A minibinder against a Planctomycetaceae JAB domain-containing protein

The surface this minibinder covers on its target, a JAB domain-containing protein from Planctomycetaceae, has two parts: a helical face where exposed hydrophobic side chains sit beside a row of aspartates, and a largely nonpolar patch built from strands and loops.

Target sequence: MKFSPYAWAKLIYLRDRGMTEVGGFGITDPGQPRFVKDIVLVSQSCTEVTVAFDDTAVADYFDDQIDAGRHPEQFARIWIHTHPGNSAEPSGVDHETFARVFGNCDWAVMFILARNGASYAELKRTGHSQPEPLSVGIDFREEFTGSNQAAWEGEFQQCVQETPVAPIWDLDFLPGDEPYLSEQWPWLPI

Starting binder, 66 residues: NEEEQEKIQKEILKELKILIKMIRKFKEEGDGDDNKEIIRKLTKELYTLLARYKPNDSEKDIKKWQ

The binder's first two helices lie across the helical face, around target A59, F62 and I66. A loop then leads to the third helix, which meets the other patch near target P33 and W107. All structures and binding changes here are computed, not measured. Each round mutates the parent sequence, meaning the best design so far, and is judged against it.

1. D61I replaces an aspartate in the binder's third helix that rests against target P33. The variant ranks higher and becomes the parent sequence. Isoleucine keeps that contact and adds target G31 and W107, probably because a branched hydrocarbon suits these proline and tryptophan rings better than a carboxylate does.

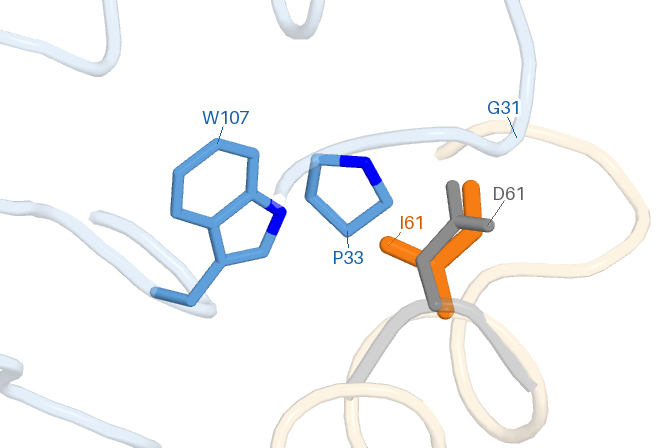
D61I beside target G31, P33 and W107, with the old side chain gray, the new one orange and target residues blue. In every panel, a dashed line is a polar contact in that particular model; the text goes by what most predictions agree on, which may be fewer bonds.

2. I23A shortens a first-helix isoleucine that touches target A59. This is predicted to diminish binding, so isoleucine stays. Alanine makes no steady contact with the target and seems too short to bridge the gap.

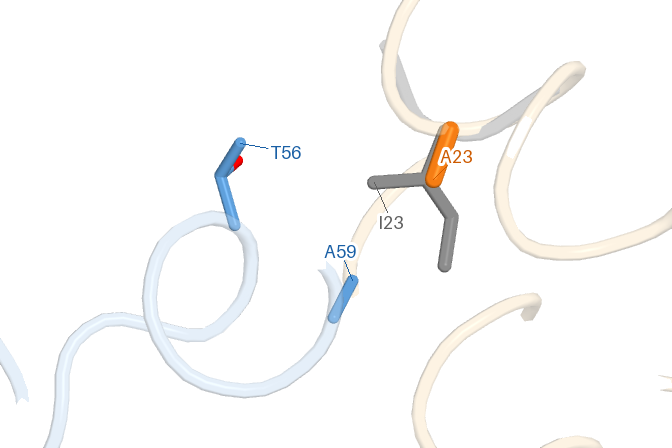
I23A with target T56 and A59.

3. L13D+L16V changes two first-helix leucines that both lean on target I66, with binder L13 also reaching target P72. The pair ranks far lower and is dropped. The binder can no longer be placed with confidence. A charge on this nonpolar surface is a plausible cause, though the shorter valine may contribute.

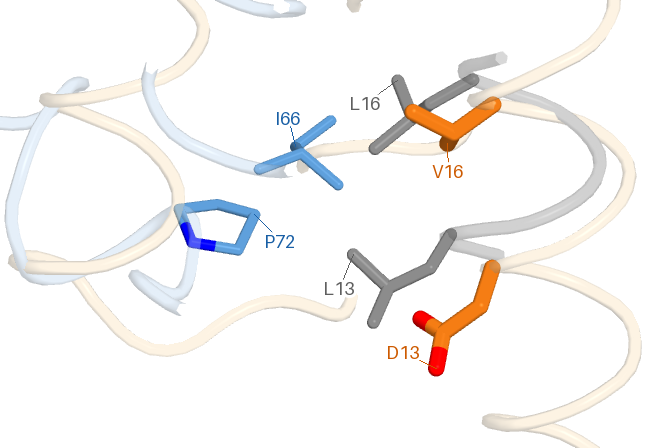
L13D+L16V laid onto the earlier design's pose, near target I66 and P72.

4. K44D+L50A alters the second helix. Binder K44 has no steady partner, while L50 sits against target F62, P72 and F75 and makes a backbone hydrogen bond to target R77. Together the mutations are predicted to boost binding greatly, and both enter the parent sequence. The new aspartate forms a salt bridge with target R100, and the alanine retains only target F62 and the backbone bond. Charge pairing is an attractive explanation, and the smaller side chain may ease crowding, but the two effects cannot be separated.

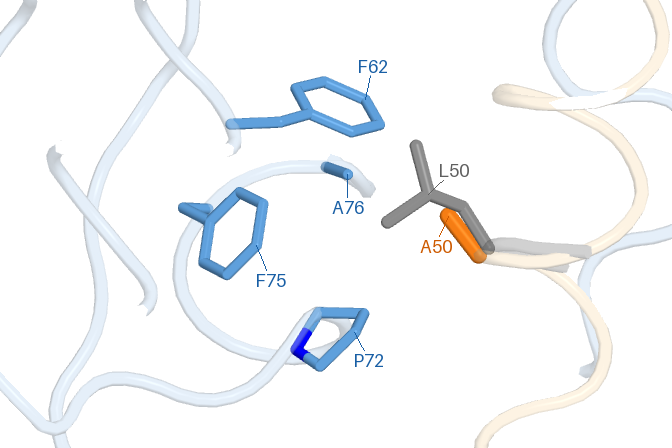
L50A with target F62, P72, F75 and A76.

5. K64S removes a third-helix lysine that hydrogen-bonds to the backbone of target G31. The ranking hardly moves, and the parent sequence is kept. Serine only grazes target R34, which suggests that the lysine's bond is worth little, as is common where water competes.

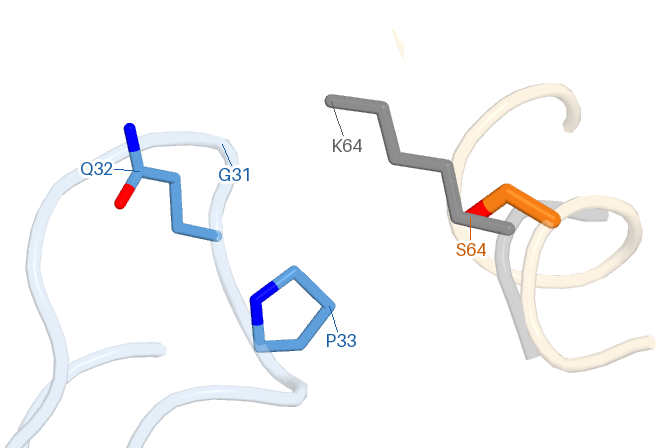
K64S near target G31, Q32 and P33.

6. L16M+K17I changes first-helix neighbors that both touch target I66. The lysine also lies against target D63 and forms salt bridges with it and D67. This variant ranks lower and is set aside. Methionine spreads across target F62, I66 and P72, whereas isoleucine holds only I66. Losing the salt bridges likely outweighs the added packing, although neither mutation is tested alone.

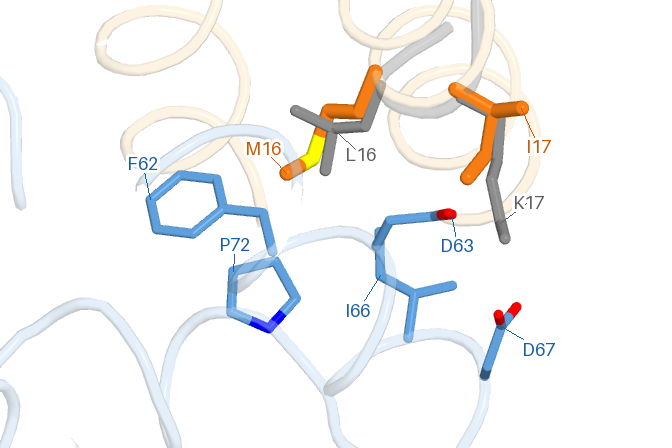
L16M+K17I with target F62, D63, I66, D67 and P72.

7. L46R puts arginine in place of a second-helix leucine seated on target A59 and F62. Predicted binding diminishes sharply, and leucine is retained. No reliable arrangement of the complex emerges, presumably because a long, charged side chain is hard to bury in the hydrophobic middle of the interface.

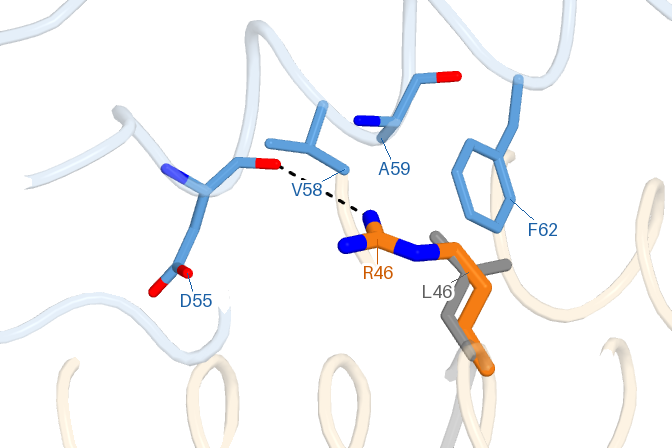
L46R with target D55, V58, A59 and F62.

8. T43Y+W65R involves both patches. Binder T43, in the second helix, touches target D55, while W65, in the third, nestles among target M1, P33, R34, W107, V109, L123, R125 and L134. The variant ranks far lower and is not kept. Its placement on the target is uncertain. Arginine seems a poor substitute for a tryptophan in such nonpolar surroundings, but the bulky tyrosine could also be responsible.

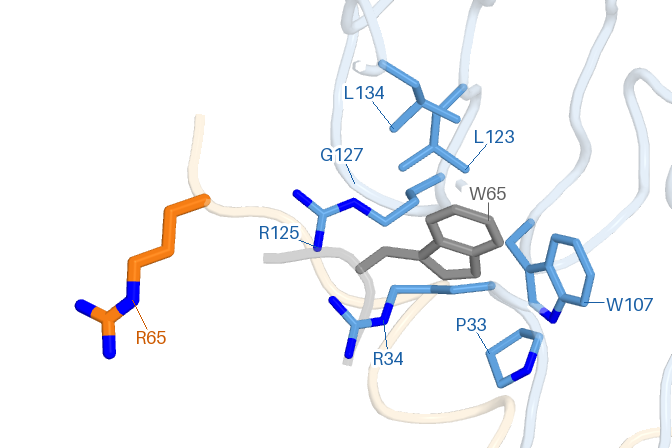
W65R laid onto the earlier design's pose, among target P33, R34, W107, L123, R125 and L134.

9. A50K revisits the second-helix alanine that touches target F62 and bonds through the backbone to target R77. Lysine ranks lower, so alanine remains. The lysine keeps those contacts and adds hydrogen bonds to the backbones of target A76 and V101, but brings its positive charge close to R77. That repulsion, perhaps with the cost of fitting a long side chain here, appears to outweigh the new bonds.

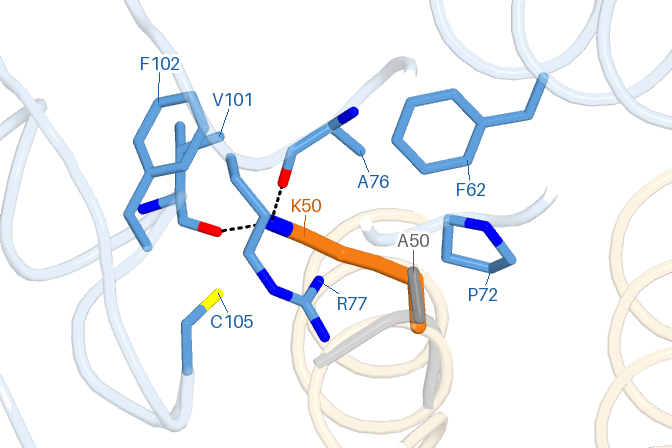
A50K with target F62, A76, R77 and V101.

10. Y53W enlarges the binder's loop tyrosine, which lies along target H71, P72 and E73, hydrogen-bonding to H71 and, through the backbone, to target R77. Predicted binding is essentially unchanged, and tyrosine stays. Tryptophan covers the same residues and keeps the backbone bond, but hydrogen-bonds to E73 instead of H71. Either aromatic ring apparently serves.

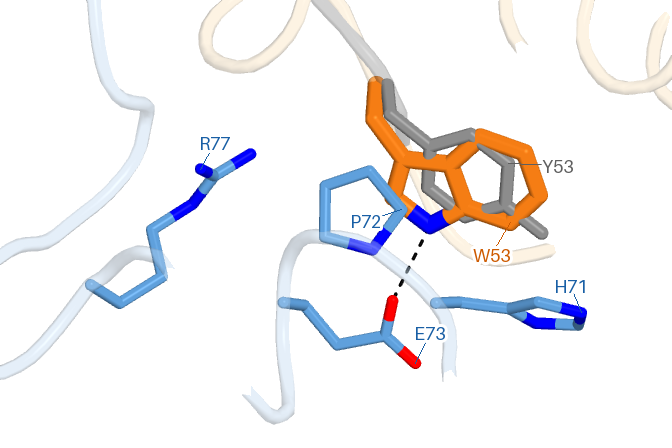
Y53W with target H71, P72, E73 and R77.

11. Y47F takes the hydroxyl off a second-helix tyrosine lodged against target V58, F62 and V101. It ranks about level with the parent sequence and is not adopted. Phenylalanine keeps those partners and adds target F25 and I190, while the third helix loses touch with target G31 and M1. The hydroxyl looks dispensable.

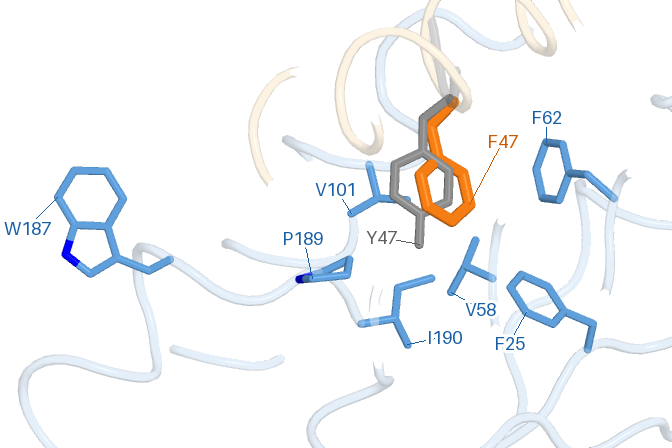
Y47F with target F25, V58, F62, V101 and I190.

12. Y47A removes the whole ring that meets target V58, F62 and V101. The mutation is predicted to diminish binding and is left behind. Alanine merely brushes target V101 and W187. Read alongside the previous round, this points to the ring as the useful part of the tyrosine.

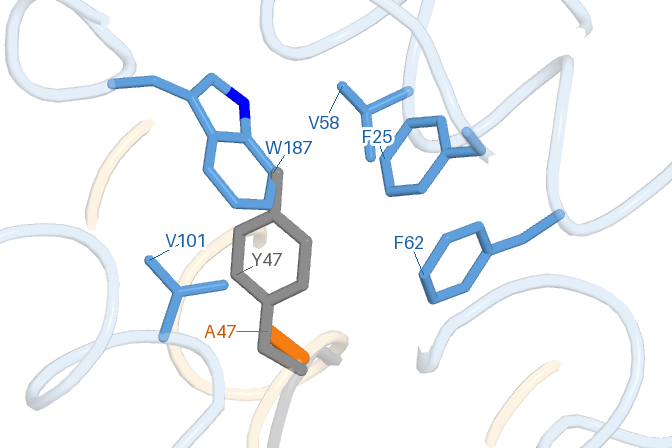
Y47A with target V58, F62, V101 and W187.

13. I20T+T43Y changes a first-helix isoleucine resting on target A59, F62 and D63, along with the threonine beside target D55. The combination ranks far lower, leaving the parent sequence in place. There is no trustworthy bound structure to inspect. A smaller, polar residue at binder position 20 could weaken central packing, but T43Y also appears in round 8 and could be at fault in both.

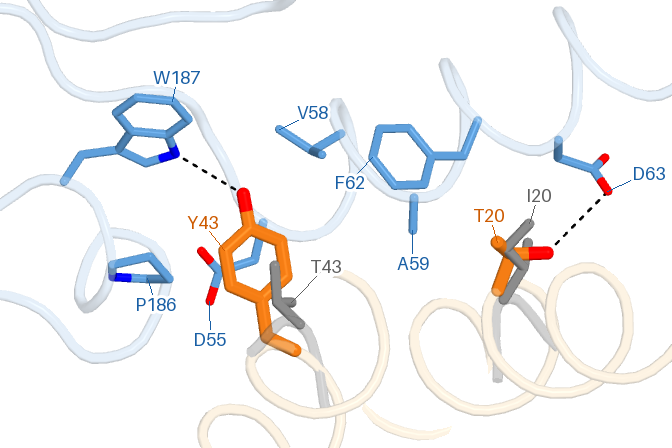
I20T+T43Y with target D55, V58, A59, F62 and D63.

14. A51Y+S58G replaces a second-helix alanine tucked against target N104 and C105, and a third-helix serine that hydrogen-bonds to target D106. Binding is predicted to diminish greatly, and neither mutation is kept. Tyrosine touches only C105, and glycine has no steady partner. The ring may be too large for its site, while glycine gives up the bond and may loosen the helix; either could account for the drop.

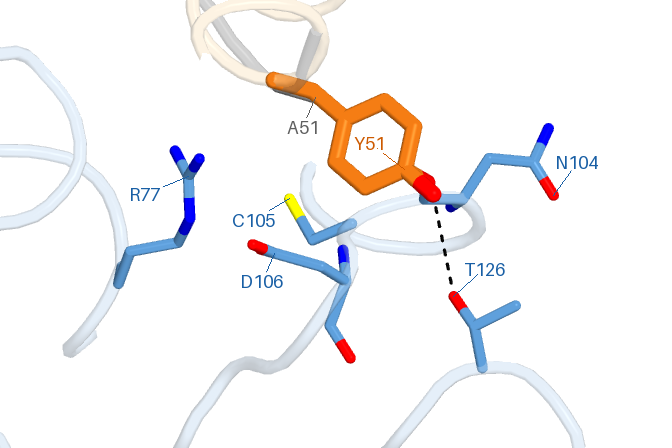
A51Y near target R77, N104, C105 and D106.

15. K64E reverses the charge of the binder lysine bonded to the backbone of target G31. The two sequences rank about the same, so lysine stays. Glutamate finds no lasting contact, although binder Q66 gains a backbone hydrogen bond to target R34. As with serine, the side chain here seems to matter little.

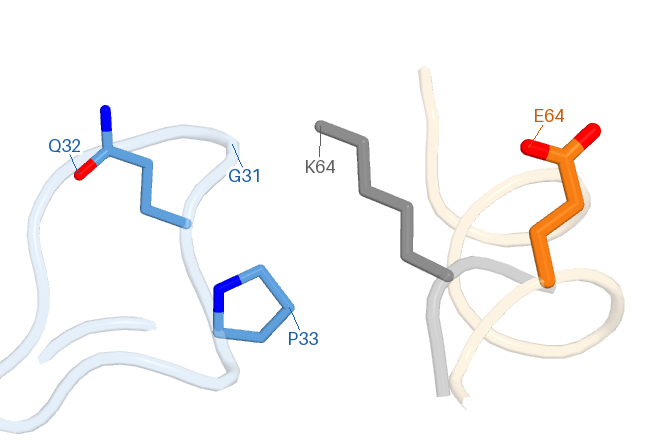
K64E near target G31, Q32 and P33.

16. F26Y adds a hydroxyl to a first-helix phenylalanine that has no steady contact with the target. It ranks higher and joins the parent sequence. Tyrosine has no such contact either, so the interface contacts do not explain the gain.

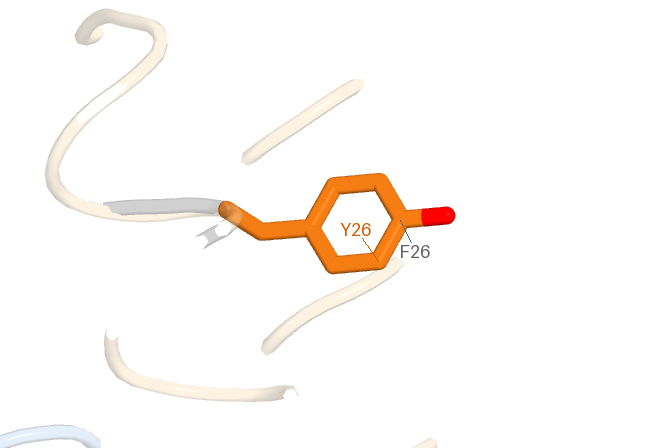
F26Y, with no target residue close enough to be drawn.

17. R24P substitutes proline for a first-helix arginine that forms salt bridges with target D60 and D63. The variant ranks far lower and is discarded. Proline has no steady hold on the target. The cost probably combines the lost charge pairs with strain in the helix, since proline lacks the amide hydrogen that helical bonding needs.

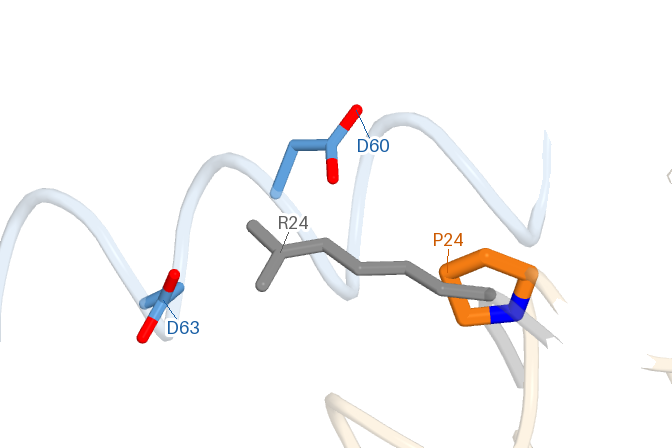
R24P with target D60 and D63.

The best design of the series carries F26Y+K44D+L50A+D61I. It ranks far higher than the start, and its interface is predicted with confidence.

Final sequence: NEEEQEKIQKEILKELKILIKMIRKYKEEGDGDDNKEIIRKLTDELYTLAARYKPNDSEKIIKKWQ

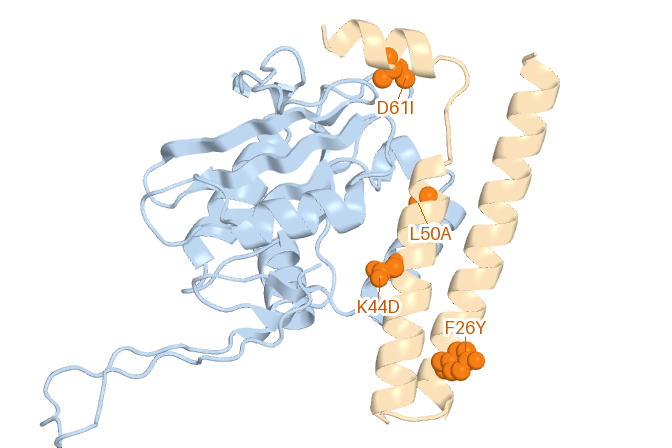
The whole final complex, with the target pale blue, the binder pale orange and side chains that differ from the start as orange spheres.

On this target, the predictions favor a hydrophobic center with complementary charges around it. Binder L13, L16, I20, I23 and L46 cover the surface around target A59, F62 and I66, and single mutations support keeping I23 and L46. Binder position 47 wants an aromatic ring, either tyrosine or phenylalanine, and position 53 accepts tyrosine or tryptophan. At the rim, binder K17 and R24 pair with the target's aspartates, while binder D44, favored together with A50, pairs with target R100.

On the strand and loop patch, the predictions prefer isoleucine to aspartate at binder position 61. Binder W65 makes extensive contacts there, though its contribution is never isolated, and position 64 tolerates positive, neutral or negative side chains. Away from the contacts, tyrosine is preferred to phenylalanine at binder position 26.

The predictions argue against putting charge in the hydrophobic center, placing a lysine beside target R77, trimming binder I23 or Y47 to alanine, and trading a helical salt bridge for proline. Bulky rings at binder positions 43 and 51 and glycine at 58 also deserve caution, although that evidence comes only from paired mutations.